Target, the replicative helicase inhibitor G39P N-terminal domain-containing protein from Pseudomonadota: MSQYRNELLRNAERITRLHQRINETFPFRGENNEKLKEWEEACRTFHQEYDKLAFPGGLEGAYERILDGDTDAMEAAICFLECRPYFFRSGYMFKDILRIANRAPLTPDQRTRYQKVRSAFEAYKASRTATE

Starting nanobody: EVQLVESGGGLVQPGRSLTLSCAASGFTSSITMMTWYRQAPGKQRELVAFIYFVGTNYADSVKGRFTISRDNAKNSIYLQMNSLRPEDTALYYCAALKSSSSPGPFARFYWGQGTQVTVSS

In silico complex, binder last:
Amino acid sequence: MSQYRNELLRNAERITRLHQRINETFPFRGENNEKLKEWEEACRTFHQEYDKLAFPGGLEGAYERILDGDTDAMEAAICFLECRPYFFRSGYMFKDILRIANRAPLTPDQRTRYQKVRSAFEAYKASRTATE
Amino acid sequence: EVQLVESGGGLVQPGRSLTLSCAASGFTSSITMMTWYRQAPGKQRELVAFIYFVGTNYADSVKGRFTISRDNAKNSIYLQMNSLRPEDTALYYCAALKSSSSPGPFARFYWGQGTQVTVSS
């Protein structure tokens, strides 16, 4: 159970580092063939790894697995919501998973944890739009 | 511009307590994952504790002795370290993953410079 949270932290860090590598190499890509290859390799590595890192068990097909009641996918989804990791496009994933997990056949424990996340996210949204 | 500044380290005797602070500037309410790491000279960096959107997690070696907490009003996180042992001696530093907006294409991994904790008789 807790290993999904550690996996999510490590994977978010990895995606973020890979994406940063693209940004670091991009300005120099026109200087010579070595710099161009560095940027191309950074892009290739990011695209190669993203799907496997973005969600435990892979992002492809993840939302179907959650809705279908896959035990590992449901627990990973709840852990994703609890952690709310930040990485490239993770904000879209958070909103999608929040909607999809509500319709999944969650266990009572997972439903309780889901409701805590939902309440926290509503409070977060309220604080972001508040002016003082 | 995001900055993380650690404080509260020092030299203490075994069994004593310290509170570490990590003050974040340039962050907004969008910070959801913050982490304390530690590293002793010649050793691998290890995760100590991490606070996430809804919850906290601890390394087994510190569970029950250390507590991570957040004070959003001060834009700070803390590590309360009780029952300190010589093996807790390390440079402690905080890290954060942050996005400027949600959804956002820009996540950044930020590190502080660290604060030294030395536990010695």
């Amino acid at each position: 159970m807790s290993q999904y949270r550690n996996e999510l932290l490590r994977n978010a860090e990895r995606i973020t580092r890979l994406h940063q590598r693209i940004n670091e190499t991009f300005p120099f890509r026109g200087e010579n063939n070595e710099k161009l290859k560095e940027w191309e390799e950074a892009c290739r590595t990011f695209h190669q790894e993203y799907d496997k890192l973005a969600f435990p068990g892979g992002l492809e097909g993840a939302y179907e697995r959650i809705l279908d009641g896959d035990t590992d996918a449901m627990e990973a989804a709840i852990c994703f919501l609890e952690c709310r990791p930040y990485f490239f496009r993770s904000g879209y994933m958070f909103k999608d998973i929040l909607r999809i997990a509500n319709r999944a056949p969650l266990t009572p424990d997972q439903r309780t944890r889901y409701q805590k996340v939902r309440s926290a996210f509503e409070a977060y949204k309220a604080s972001r739009t508040a002016t003082e | 511009e995001v900055q993380l500044v650690e404080s509260g380290g020092g030299l203490v005797q075994p069994g004593r307590s310290l509170t570490l602070s990590c003050a974040a500037s340039g962050f907004t309410s969008s910070i959801t994952m913050m982490t304390w790491y530690r590293q002793a000279p010649g050793k691998q960096r290890e995760l100590v504790a991490f606070i996430y959107f809804v919850g906290t997690n601890y390394a087994d070696s510190v569970k029950g002795r250390f507590t991570i907490s957040r004070d959003n009003a001060k834009n700070s996180i803390y590590l309360q370290m009780n029952s300190l042992r010589p093996e807790d001696t390390a440079l402690y530093y905080c890290a954060a993953l942050k996005s400027s907006s949600s959804p956002g294409p820009f996540a950044r991994f930020y590190w502080g410079q660290g604060t030294q904790v030395t536990v010695s008789s």

The site on the target combined helical residues, including Arg5, Leu9, Glu13, Glu82 and Phe121, with a loop around Tyr86. The nanobody met it with all three complementarity-determining regions (CDRs) and framework Tyr37. Residues were numbered sequentially along each chain, not by an antibody scheme. All structures and outcomes were computed, not measured. Each variant was made from, and ranked against, the best design so far, called the template.

With aspartate in place of Thr32 in CDR1, predicted recognition of the target was far poorer. The threonine had hydrogen-bonded to the backbone of target Arg84 and rested against Tyr86. The variant could not be placed reliably, perhaps because a carboxylate is costly to desolvate against this loop.

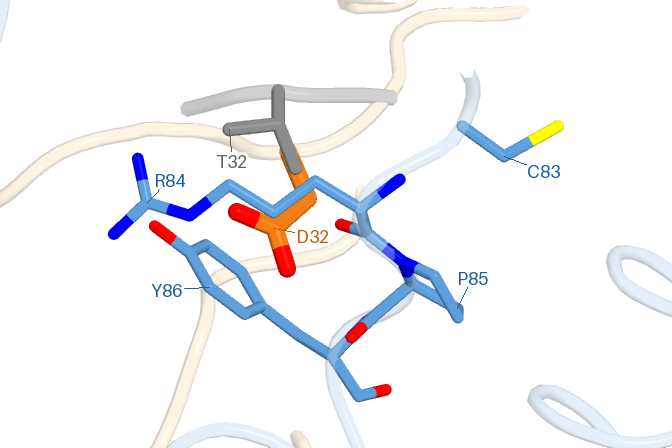
Aspartate (orange) in place of Thr32 (gray), overlaid on the template's pose beside target Arg84 and Tyr86 (blue). Dashes in these pictures mark polar contacts in a single prediction; the description keeps to bonds found in a majority of the models.

A variant with serine in place of Phe53 (CDR2) and methionine in place of Phe109 (CDR3) lost heavily to the template on predicted affinity. Phe53 had lain against target Arg84, Ala120 and Phe121, and Phe109 against Glu13. No dependable binding mode emerged. Lost aromatic packing was a plausible cause, although neither mutation was tested alone.

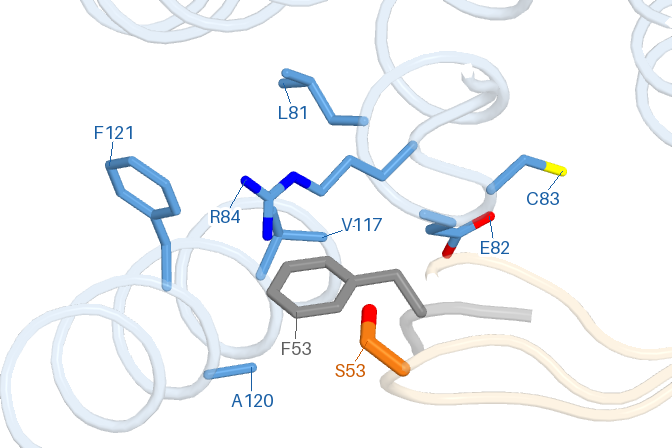
Serine in place of Phe53, overlaid on the template's pose near target Arg84, Ala120 and Phe121.

Aspartate in place of Asn57 (CDR2) with serine in place of Arg108 (CDR3) was computed to enhance affinity, and this variant became the template. Position 57 exchanged a hydrogen bond to target Asn6 for a salt bridge with Arg5 and packing against Met1 and Arg5. Framework Leu47 also reached target Met1, while position 108 stayed peripheral. Charge pairing offered the likeliest explanation, but was not isolated.

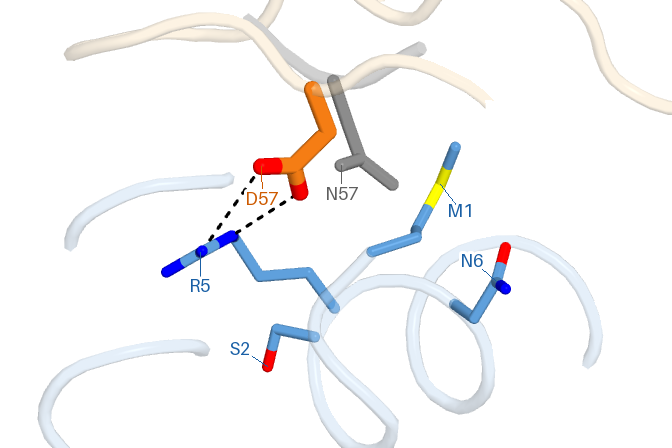
Aspartate in place of Asn57, with target Met1, Arg5 and Asn6.

Modelled affinity decreased sharply with histidine in place of Ser30 (CDR1) and tyrosine in place of Val54 (CDR2). Ser30 had only grazed target Tyr86, whereas Val54 had touched Val117 and shared a backbone hydrogen bond with Glu82. Either larger ring might have crowded the interface, but the variant's placement was too uncertain to tell.

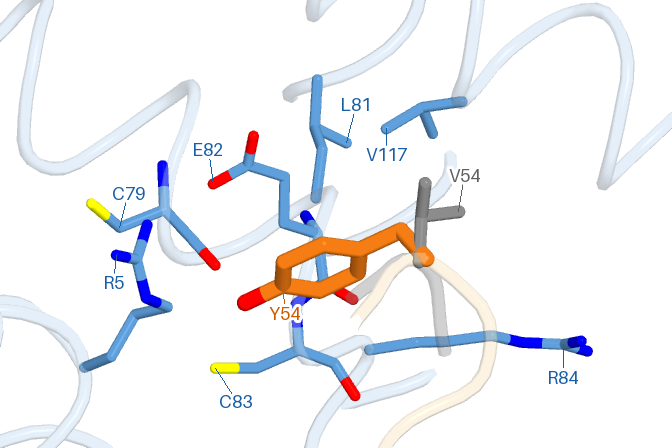
Tyrosine in place of Val54, overlaid on the template's pose near target Glu82 and Val117.

Asparagine in place of both Leu97 and Phe109 in CDR3 left the predicted hold on the target far looser. Leu97 had covered target Ala12, Thr16 and Tyr86, and Phe109 had leaned on Glu13. No reliable complex was obtained, suggesting that polar amides substituted poorly for this nonpolar surface.

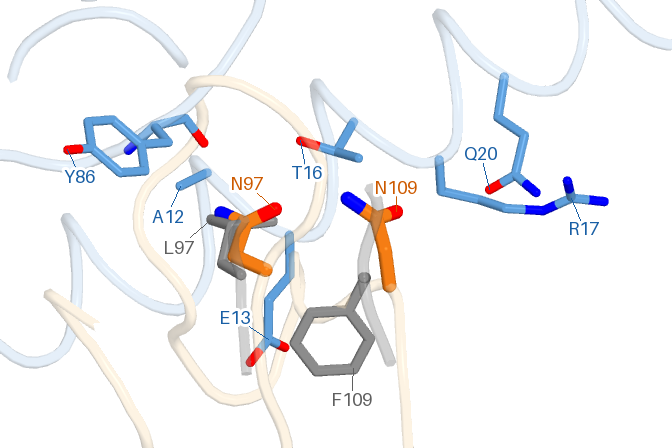
Asparagines in place of Leu97 and Phe109, overlaid on the template's pose near target Ala12, Glu13 and Thr16.

With alanine in place of Leu97 alone, computed recognition was far poorer. Alanine still met target Tyr86 but no longer reached Ala12 or Thr16. Contacts also changed elsewhere: binder Phe50 lost target Arg5, and a new salt bridge from binder Arg45 to target Glu13 did not compensate. Position 97 appeared to need leucine's nonpolar reach.

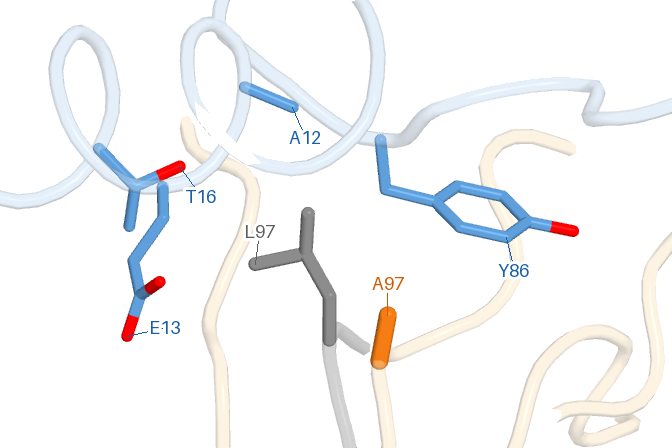
Alanine in place of Leu97, with target Ala12, Thr16 and Tyr86.

The variant with glutamine in place of Phe50 (CDR2) and leucine in place of Ser99 (CDR3) lost by a wide margin on expected affinity. Phe50 had packed against target Arg5, Leu9 and Cys83, but glutamine merely brushed Leu9, while position 99 retained Tyr86. The binder shifted, and its Met33 parted from target Cys83 and Pro85. These changes pointed toward the missing ring without excluding an effect of the leucine.

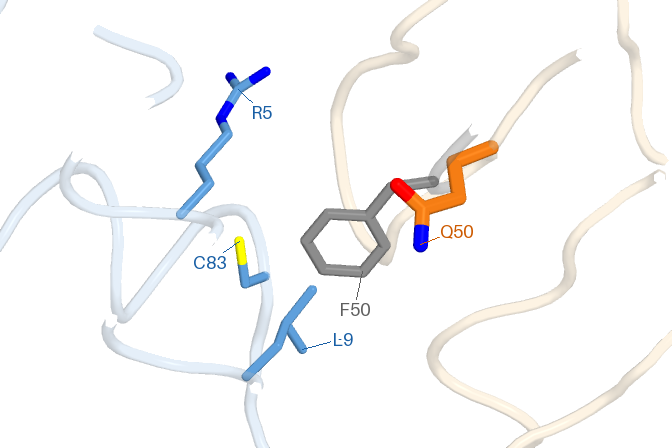
Glutamine in place of Phe50, with target Arg5, Leu9 and Cys83.

Glutamate in place of Tyr52 with glycine in place of Val54, both in CDR2, was predicted to reduce affinity greatly. Tyr52 had hydrogen-bonded to target Arg5 and lain against Glu82 and Cys83, while Val54 had met Glu82 and Val117. The variant had no well-defined placement. Repulsion from target Glu82, lost packing and a more flexible loop could each have contributed.

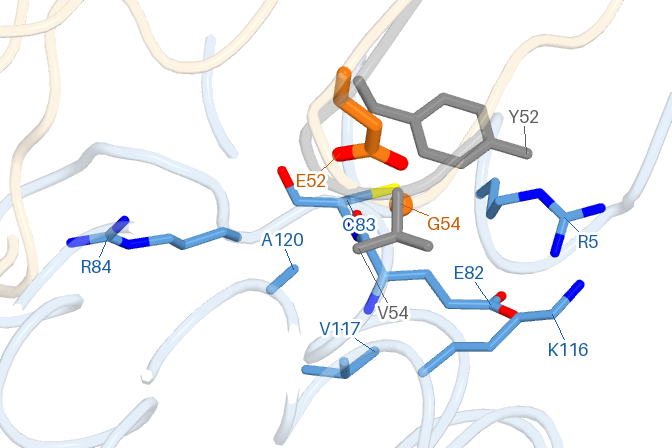
Glutamate in place of Tyr52 and glycine in place of Val54, overlaid on the template's pose near target Arg5, Glu82 and Val117.

Computed affinity increased with glycine in place of Thr32, and the mutation was carried forward. The hydrogen bond to target Arg84 disappeared, and glycine scarcely touched Tyr86. Binder Leu97 also lost that tyrosine, but binder Pro105 gained a backbone hydrogen bond with target Arg89. Taken with the aspartate result, this suggested that room at position 32 mattered more than a polar contact.

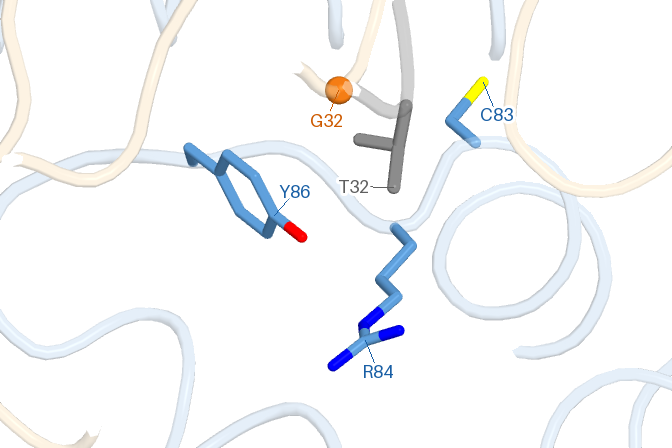
Glycine in place of Thr32, with target Cys83, Arg84 and Tyr86.

Glycine in place of Val54 with threonine in place of Lys98 (CDR3) left the modelled hold much looser. Val54 had packed against target Lys116 and Val117, whereas Lys98 had only skimmed Tyr86. No trustworthy complex resulted. Every replacement of Val54 had fared poorly, hinting that its compact, branched shape suited this helix, though each came with a second mutation.

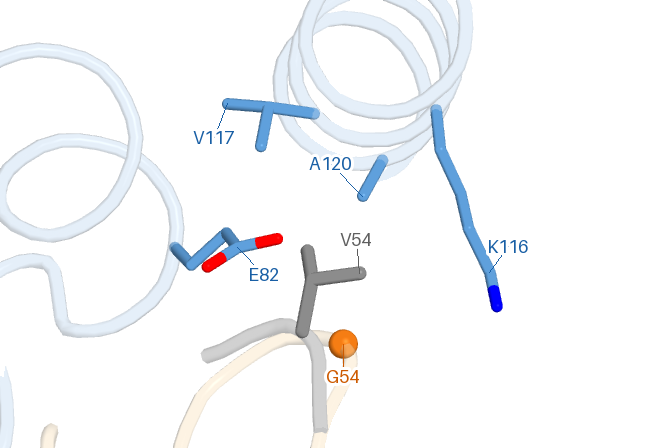
Glycine in place of Val54, overlaid on the template's pose near target Glu82, Lys116 and Val117.

With glycine in place of Ser100 in CDR3, predicted recognition was much poorer. The serine had made no consistent contact with the target, yet the variant could not be positioned with confidence. The contacts did not explain this result; added loop flexibility was one possibility.

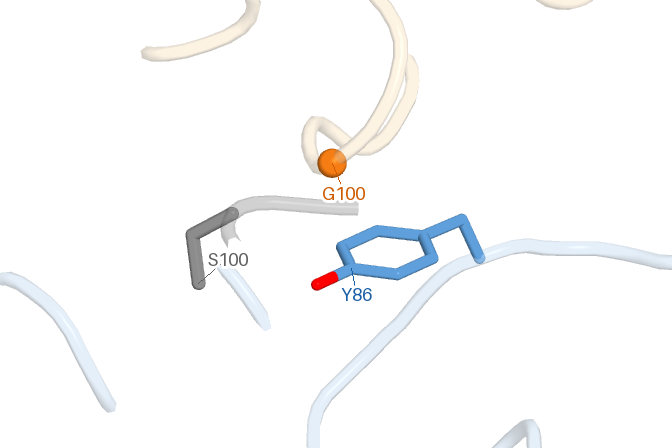
Glycine in place of Ser100, with target Tyr86.

The variant with leucine in place of Phe50 and aspartate in place of Ser108 fell far behind the template on computed affinity. Phe50 had covered target Arg5, Leu9 and Cys83, while Ser108 had made only glancing contact with Thr16 and Gln20. The new binding mode was uncertain, and either the lost ring or the added charge could have been responsible.

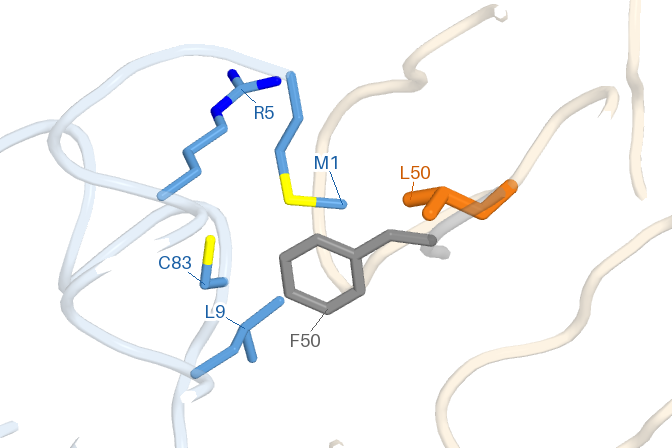
Leucine in place of Phe50, with target Arg5, Leu9 and Cys83.

Methionine in place of Phe50 with asparagine in place of Tyr52 was modelled as strongly affinity-reducing. The mutations removed neighbouring rings that had together covered target Arg5, Leu9, Glu82 and Cys83, and no convincing complex remained. A flexible thioether and a short amide probably could not reproduce that broad surface.

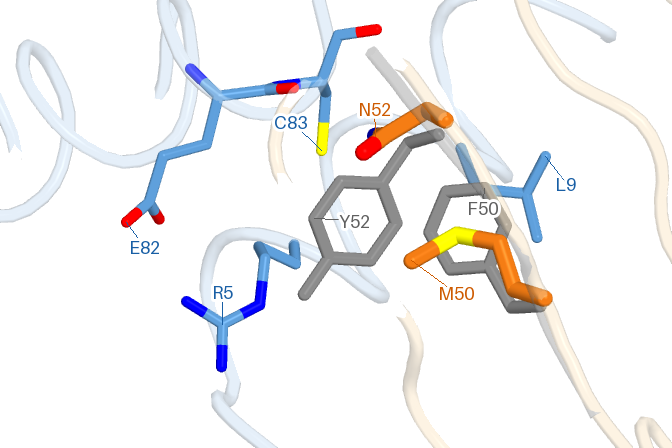
Methionine in place of Phe50 and asparagine in place of Tyr52, overlaid on the template's pose near target Arg5, Leu9, Glu82 and Cys83.

Predicted affinity increased with aspartate in place of Ser30 and valine in place of Lys98, and both mutations entered the template. Where serine had hardly reached target Tyr86 and Tyr124, aspartate packed against and hydrogen-bonded to both. Position 98 stayed marginal, and binder Pro105 lost target Phe88. A carboxylate readily accepts hydrogen bonds from tyrosine hydroxyls, a plausible source of the gain, although the valine may also have helped.

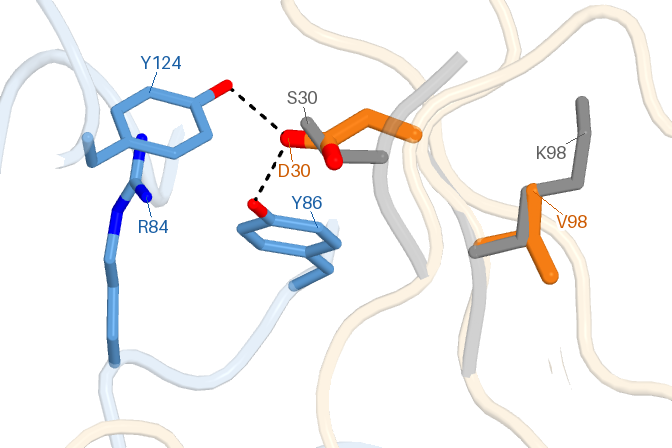
Aspartate in place of Ser30 and valine in place of Lys98, with target Arg84, Tyr86 and Tyr124.

Glycine in place of Ser99 with serine in place of Pro105, both in CDR3, left the expected hold about as it was, and the template was kept. Position 99 largely withdrew from target Tyr86, position 105 lost its backbone hydrogen bond and packing with Arg89, and binder Ser102 lost a hydrogen bond to target Arg128. These contacts apparently contributed little on balance.

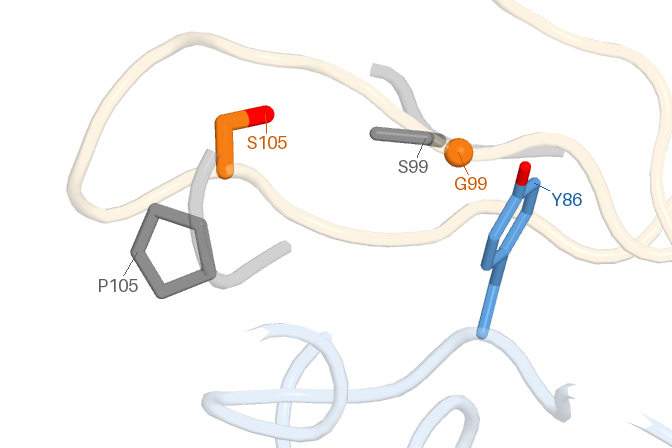
Glycine in place of Ser99 and serine in place of Pro105 near target Tyr86, with the template overlaid on the variant's pose.

The best design carried Asp30, Gly32, Asp57, Val98 and Ser108. It ranked far above the start in predicted affinity, and its interface was modelled with confidence.

Final nanobody: EVQLVESGGGLVQPGRSLTLSCAASGFTSDIGMMTWYRQAPGKQRELVAFIYFVGTDYADSVKGRFTISRDNAKNSIYLQMNSLRPEDTALYYCAALVSSSSPGPFASFYWGQGTQVTVSS

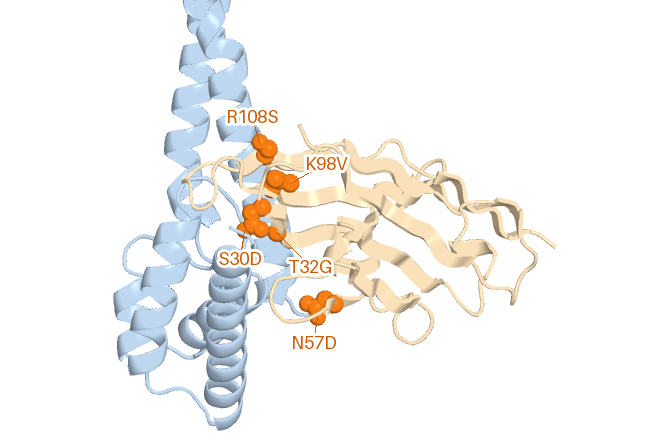
The final complex, with the target pale blue, the binder pale orange and side chains that differ from the start as orange spheres.

Overall, the predictions favored an aromatic and nonpolar core in the binder: Phe50 and Tyr52 over the target's Arg5, Leu9 and Cys83 patch, Phe53 and Val54 against its Lys116 to Tyr124 stretch with their backbones bonded to Glu82, and Leu97 and Phe109 along its Ala12 to Thr16 stretch. Around this core they favored glycine at binder position 32, and aspartates at 57 and 30, facing target Arg5 and the Tyr86 and Tyr124 pair respectively. Binder positions 99 and 105 appeared to tolerate small replacements. Single mutations argued against aspartate at 32, a shortened side chain at 97 and glycine at 100. The case for the aspartates at 30 and 57, and against removing the core rings or resizing Val54, rested on paired mutations and was less certain.